# Nanobody mutations at the interface with glycine cleavage system H protein

The target was glycine cleavage system H protein.

Target sequence: MPTSAGCWRSRSGTAAFPPGSSPCPSIGGRPDVSVPLDRRYTRDHEWVRLDGDEATVGITAYAAEQLGDIVFVELPDVGRALEAAQSFGVVESVKAVSDLFAPLGGEVLATNDTLVGSPELVNSDPYEGGWMIRVRVSDPGDLDELLDGPGYDAVVAPG

Starting nanobody, numbered sequentially along the chain: QVQLAETGGGLVQPGGARTLSCAASESGYDIKIFGWYRQAPGKPRELVAEIWSGGGAEYGDSLKGRFTISRDNAANTVNLQMNNLAPEDTALYYCNALAKYGFVSYSYWGQGTQVTVSS

Backbone model:
């Protein structure tokens, strides 16, 4: 029975919610499940959060759920130069392997070493603790190909 | 399932040129990366070139400058233009595809096409 008694009234597509609040379920609409609105997405289920000229990359909760329990993550070396759509790593679940594709071009500044010992963070905390790489963006034009939250929701929508 | 068909192999004179082509047939797969590999007798298979869906490419270290990989995403084909061929380029050349079906990645290989550079 996933009802939220403590929600606040919301219009769809509003900016990030205030701390300690949640939106009310839409009456007669789709479920109130959506991806974070502070980042961009690919059709391959990667997310990108921009902080100036740096980008943090991971995979969506939807992708992690569909893959199942993640048991291994392979990430590139720091200093690796990536181009948009180039493979940068691999996630492996108990039943499947999926390659990871760079949402945009850039030089790898950091990788999430915690995933070596705790790959399940990709399942349990995909948008924070489950981050994978951080890159310095080399071509801002790559951002034009990324989806916003509503655009990504449309990719994963039923039907 | 992705099936790959290579064409363009054969005998070529030293200094000559040749274009290899590979056509992919697929059902529900998204081909993310095409690659060309080669294997000379008694040697391990080595990367010649790979090209991802965005058009960027990477080449084996000893092959830069003589070989050019290209792809046509609408036709699901990949080509390898080989210039200034030498006897050392004699090998069985394989097309490779890294493809996604749903959330899973799979690697598929062609049967290979022989390129023989006469000495």
């Amino acid at each position: 029975m996933p009802t939220s008694a403590g929600c606040w009234r919301s219009r769809s597509g509003t900016a990030a919610f205030p701390p300690g609040s949640s939106p009310c379920p839409s009456i007669g609409g789709r479920p109130d499940v959506s991806v974070p609105l502070d980042r961009r997405y690919t059709r391959d289920h990667e997310w990108v959060r921009l902080d100036g000229d740096e980008a943090t990359v991971g995979i969506t909760a939807y992708a992690a759920e569909q893959l199942g329990d993640i048991v291994f993550v392979e990430l590139p070396d720091v200093g690796r130069a990536l181009e948009a759509a180039q493979s940068f790593g691999v996630v492996e679940s108990v039943k499947a392997v999926s390659d990871l594709f760079a949402p945009l071009g850039g030089e790898v500044l950091a990788t999430n070493d915690t995933l070596v010992g705790s790959p399940e963070l990709v399942n349990s905390d995909p948008y924070e603790g489950g981050w994978m790489i951080r890159v310095r963006v080399s071509d801002p034009g790559d951002l034009d190909e990324l989806l916003d939250g509503p655009g990504y929701d449309a990719v994963v929508a039923p039907g | 399932q992705v099936q790959l068909a290579e064409t363009g192999g054969g005998l070529v004179q030293p200094g000559g040129a040749r274009t290899l082509s590979c056509a992919a047939s697929e059902s529900g797969y998204d081909i993310k990366i095409f690659g060309w590999y080669r294997q000379a007798p008694g040697k391990p298979r080595e990367l010649v070139a790979e090209i991802w869906s965005g058009g960027g490419a990477e080449y084996g270290d000893s092959l830069k400058g003589r070989f050019t990989i290209s792809r046509d995403n609408a036709a699901n084909t990949v080509n390898l233009q080989m210039n200034n061929l030498a006897p050392e380029d004699t090998a069985l050349y394989y097309c490779n595809a890294l493809a996604k079906y749903g959330f899973v990645s799979y690697s598929y290989w062609g049967q290979g096409t022989q390129v023989t550079v006469s000495s």

The structures and binding outcomes described here were all computed rather than measured.

## Step 1: W52Y

W52Y was predicted to be tolerated, leaving binding about unchanged. Like the tryptophan in CDR2, tyrosine lay against target loop residues E83, A85 and Q86, and it added a hydrogen bond to Q86. Other contacts were both gained and lost. Either aromatic ring appeared adequate, and the starting design remained the baseline.

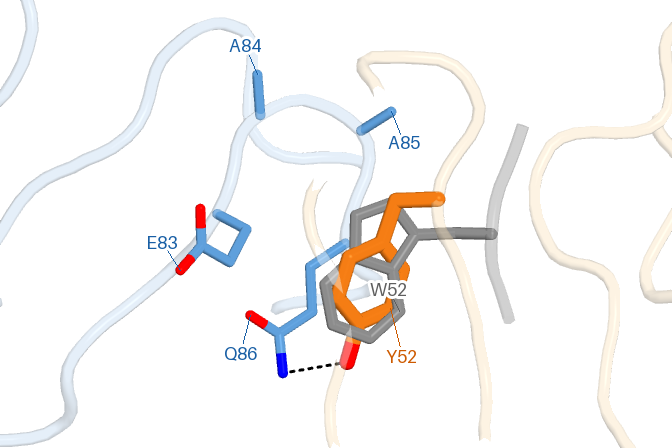
W52Y beside target E83, A84, A85 and Q86, with the old side chain gray, the new one orange and target residues blue. Each close-up shows one of several predicted models, with close polar atoms joined by dashes; the description keeps to bonds found in a majority of the models.

## Step 2: S105A

With S105A, predicted binding was weaker. The CDR3 serine had hydrogen-bonded to the side chain and backbone of target D99, while its own backbone paired with target V97. Alanine instead made a backbone hydrogen bond to target S98 and touched F101. Losing the hydroxyl probably loosened the hold on this strand, and the mutation was dropped.

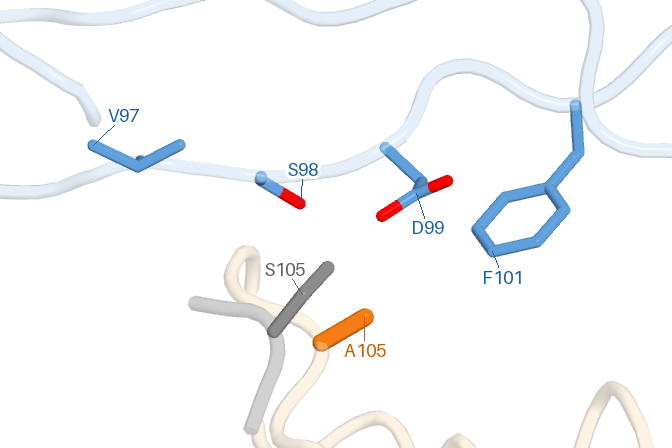
S105A with target V97, S98, D99 and F101.

## Step 3: S105W

S105W was predicted to be severely damaging. No reliable binding mode emerged to replace the serine's bonds to target V97 and D99. A bulky indole may not fit where the two chains approach so closely. S105 was retained.

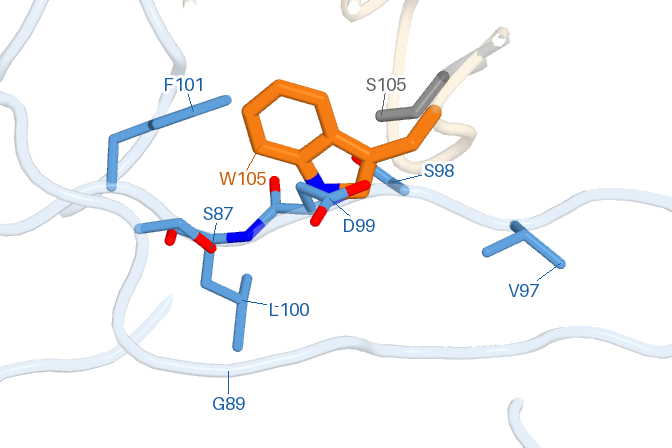
The S105W variant laid onto the earlier pose, near target S87 and V97 to F101.

## Step 4: L98Y

Predicted binding was much weaker after L98Y. The CDR3 leucine had rested against target D99, whereas tyrosine hydrogen-bonded to it and also reached target F101. However, the pose shifted, and binder S105 lost its hydrogen bonds to target V97 and D99. The larger ring may have displaced CDR3, and the baseline kept L98.

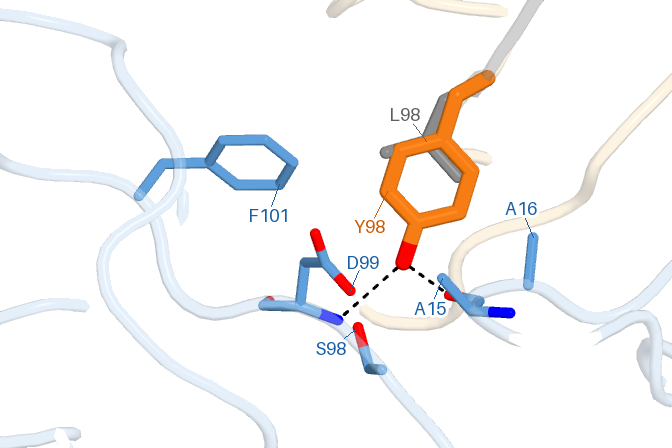
L98Y near target S98, D99 and F101, with the old binder laid onto the new pose.

## Step 5: L98R/S105F

The pair L98R/S105F was predicted to be highly damaging and was discarded. Both original residues had contacted target D99, but the variant could not be docked with confidence. Arginine might have complemented that aspartate, yet both replacements added bulk beside the strand. Their effects could not be separated.

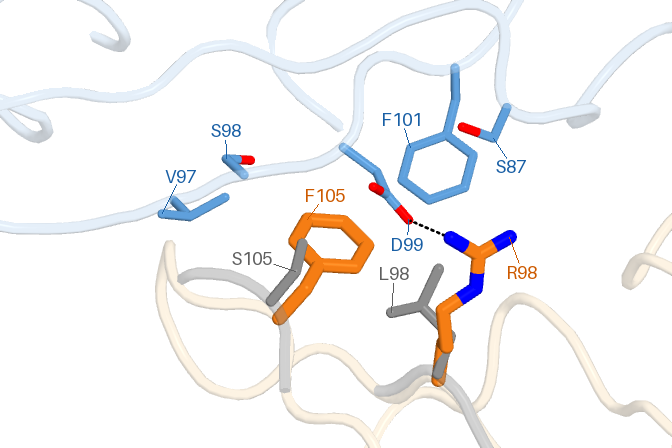
L98R/S105F with target S87, V97, S98, D99 and F101.

## Step 6: L98V/S105G

L98V/S105G also gave far weaker predicted binding and was rejected. The model found no dependable pose. Valine shortened the side chain that had met target D99, while glycine removed the hydroxyl bonded to it and made the backbone more flexible. Either change could have contributed.

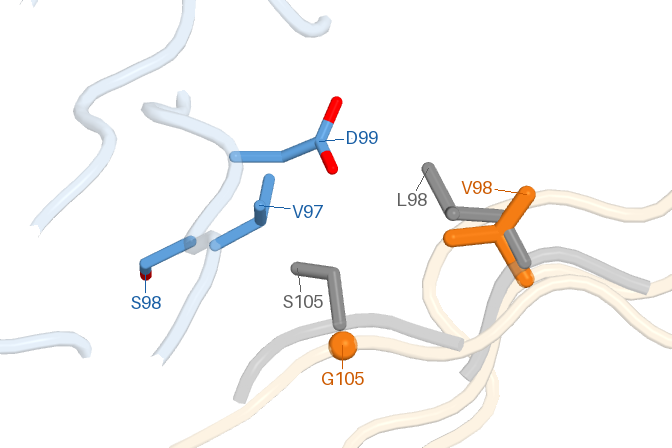
The L98V/S105G variant laid onto the earlier pose, beside target V97, S98 and D99.

## Step 7: W52P

W52P was predicted to be strongly damaging. Tryptophan had covered target E83, A85 and Q86, but the proline variant had no credible placement. Proline lacks the broad face shared by tryptophan and tyrosine and may also have distorted CDR2. W52 stayed.

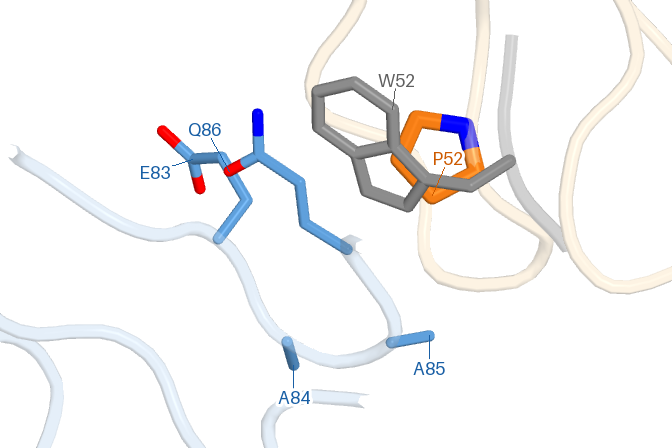
W52P with target E83, A84, A85 and Q86.

## Step 8: L98G/K100R

Together, L98G/K100R were predicted to be tolerated, with no clear gain. Glycine gave up the leucine's contact with target D99. In CDR3, arginine kept the lysine's packing against target F101 and added hydrogen bonds to S98 and the backbones of D44 and D99. These may have offset the missing leucine, although neither mutation was tested alone. The baseline was unchanged.

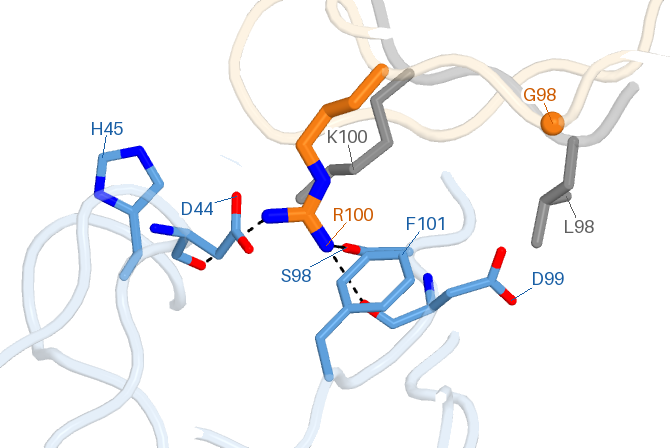
L98G/K100R with target D44, H45, S98, D99 and F101.

## Step 9: W52I/L98V

Predicted binding became much weaker with W52I/L98V. The mutations removed the aromatic ring from the target's E83–Q86 loop and shortened the residue facing target D99. With no trustworthy pose, the loss could not be assigned to either site, and neither change was kept.

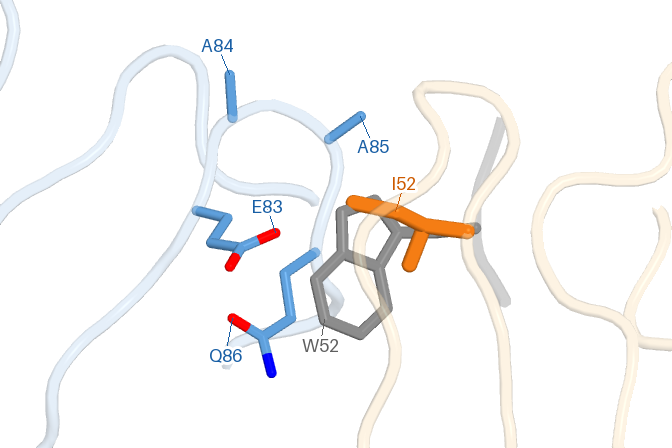
W52I with target E83, A84, A85 and Q86.

## Step 10: F103Y

F103Y was predicted to be damaging. The CDR3 phenylalanine had nestled against target H45 and helix residues Y62, A63, Q66 and L67. Tyrosine gained a hydrogen bond to Y62 but lost contact with A63 and L67. This suggested that nonpolar packing mattered more here than an added polar bond, and the mutation was set aside.

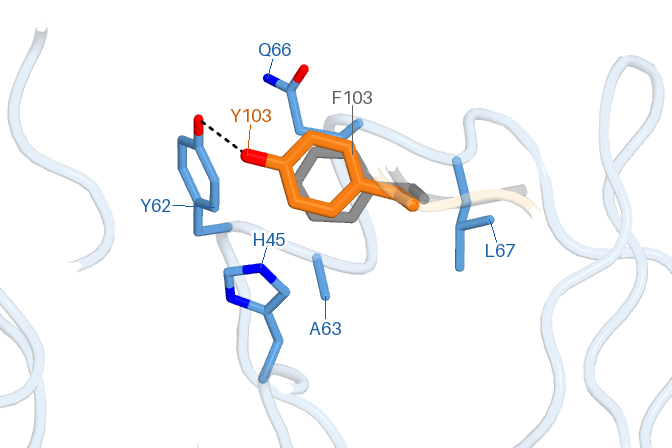
F103Y with target H45, Y62, A63, Q66 and L67.

## Step 11: F103V

F103V was predicted to be advantageous and became the new baseline. Valine touched the same target residues as phenylalanine, including A63 and L67, and preserved the backbone hydrogen bond to target S98. Binder I33 and L98 also gained packing against target F101. A compact hydrophobic group may have filled the site while letting the nanobody settle closer.

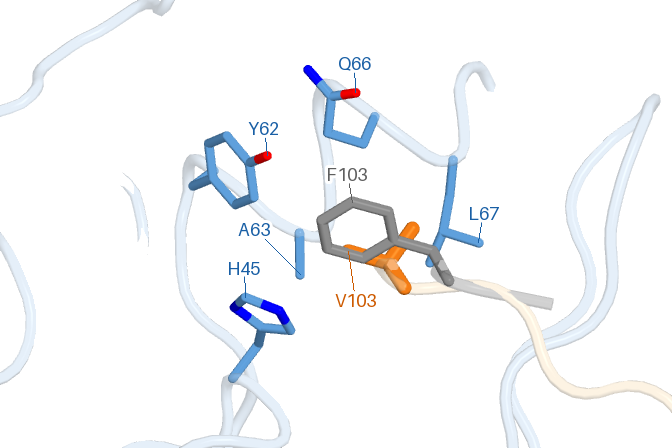
F103V with target H45, Y62, A63, Q66 and L67.

## Step 12: V103Q

Against the new baseline, V103Q gave much weaker predicted binding. Glutamine retained most of the valine's contacts and hydrogen-bonded to target H45, but no longer touched Y62. Burying a polar amide beside target A63 and L67 was probably costly, in keeping with the tyrosine result. V103 was kept.

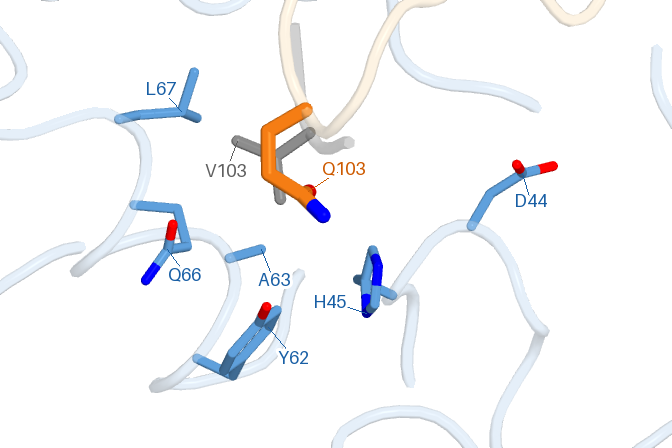
V103Q with target D44, H45, Y62, A63, Q66 and L67.

## Step 13: L98G/S105G

L98G/S105G was predicted to be very damaging, and the baseline stood. The pose was uncertain once the side chains contacting target S98, D99 and F101 were removed. Because L98G had been tolerated alongside K100R, loss of the serine was a plausible cause, though paired glycines could also have made CDR3 too flexible.

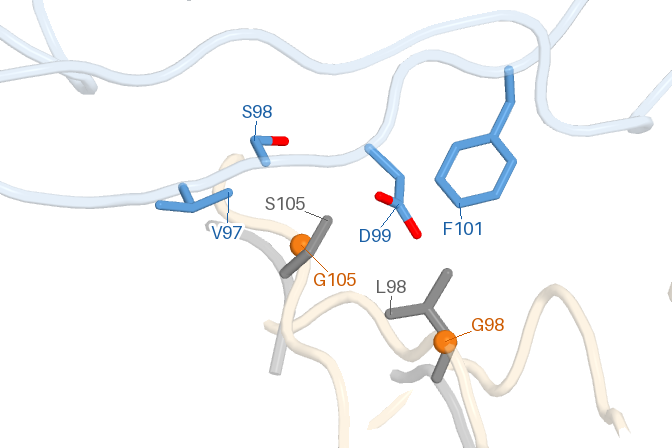
L98G/S105G with target V97, S98, D99 and F101.

## Step 14: D30T/V103Y

For D30T/V103Y, predicted binding was far weaker. Threonine removed a CDR1 negative charge near target D44 but formed no stable contact. Tyrosine lost the valine's packing against target Y62, A63 and L67, and binder I33 left target F101. Step 10 suggested that tyrosine explained at least part of the loss, while the effect of D30T remained unknown. Both were discarded.

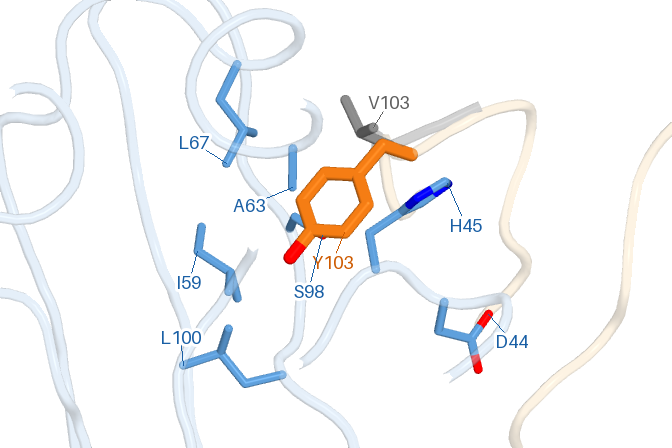
V103Y with target D44, H45, I59, A63, L67, S98 and L100.

## Step 15: S105D

S105D was predicted to be severely damaging and was not adopted. The serine had hydrogen-bonded to target D99, whereas the aspartate variant yielded no convincing complex. Replacing a hydrogen-bond donor with a carboxylate beside D99 would be expected to cause repulsion.

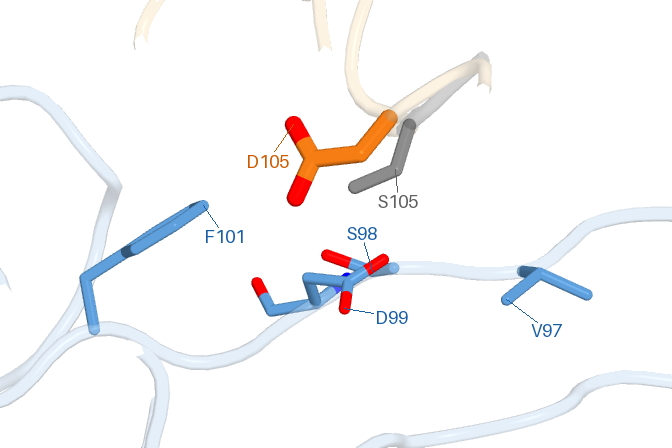
The S105D variant laid onto the earlier pose, beside target V97, S98, D99 and F101.

## Step 16: K32M/V104Q

K32M/V104Q made predicted binding much weaker, so neither mutation was carried forward. In CDR1, K32 had formed a salt bridge with target D44 and leaned on F101, while V104 in CDR3 had touched target A96. The mutations removed that charge and made a nonpolar contact residue polar. The pose was unresolved, as was each mutation's share of the loss.

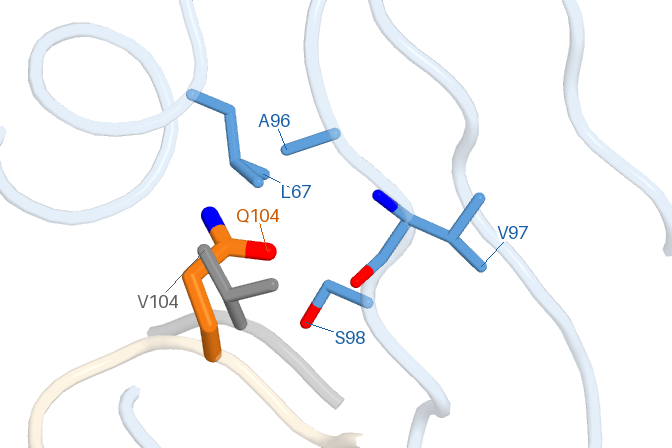
V104Q near target L67, A96, V97 and S98, with the variant laid onto the earlier pose.

## Step 17: W52Y/L98N

With W52Y/L98N, predicted binding was stronger, and both mutations entered the baseline. Tyrosine kept the packing on the target loop, exchanging a hydrogen bond to the A84 backbone for one to Q86. Asparagine still touched target F101 and now hydrogen-bonded to D99, a suitable partner for its amide.

Binder K100 gained a salt bridge with target E46, while binder S105 traded its bonds to target V97 and the D99 side chain for bonding to S98. W52Y alone had been neutral, hinting at a role for L98N, but that test preceded F103V and L98N was never isolated.

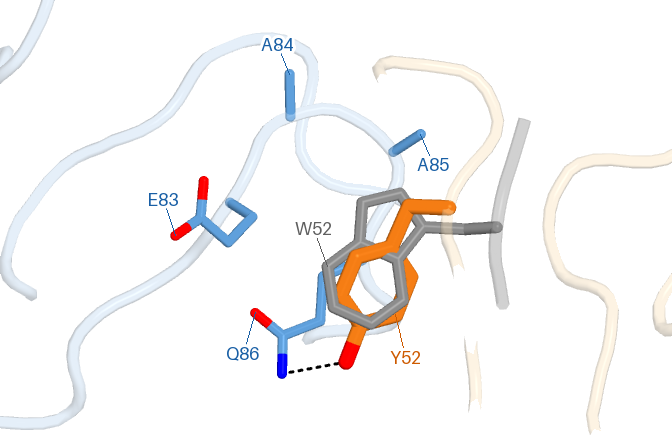
W52Y with target E83, A84, A85 and Q86.

## The resulting design

The best design carried W52Y/L98N/F103V. Its predicted binding was much stronger than that of the starting nanobody, and its interface was modelled with confidence.

Final sequence: QVQLAETGGGLVQPGGARTLSCAASESGYDIKIFGWYRQAPGKPRELVAEIYSGGGAEYGDSLKGRFTISRDNAANTVNLQMNNLAPEDTALYYCNANAKYGVVSYSYWGQGTQVTVSS

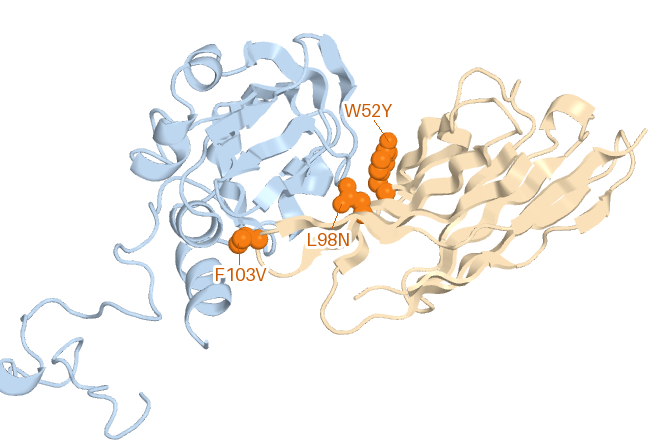
The whole final complex, with the target pale blue, the binder pale orange and side chains that differ from the start as orange spheres.

## What the predictions favored

The modelled interface rested mainly on CDR3. At binder position 103, the predictions favored a compact hydrophobic side chain against target H45, A63, Q66 and L67. Valine outperformed phenylalanine, while the more polar tyrosine and glutamine were unfavorable.

Along the target's S98–F101 strand, small, neutral hydrogen-bonding residues were favored. Serine was preferred at binder position 105, where every replacement, alone or paired, weakened predicted binding. Asparagine at position 98 suited target D99 in combination with Y52. Bulky rings at either position, and a negative charge at 105, were changes to avoid.

Binder position 52 favored an aromatic ring, tryptophan or tyrosine, against target E83, A85 and Q86, and did not accept proline. The best design also kept binder K32 and K100 opposite acidic target D44 and E46, and binder V104 against target A96, although their individual contributions were not isolated.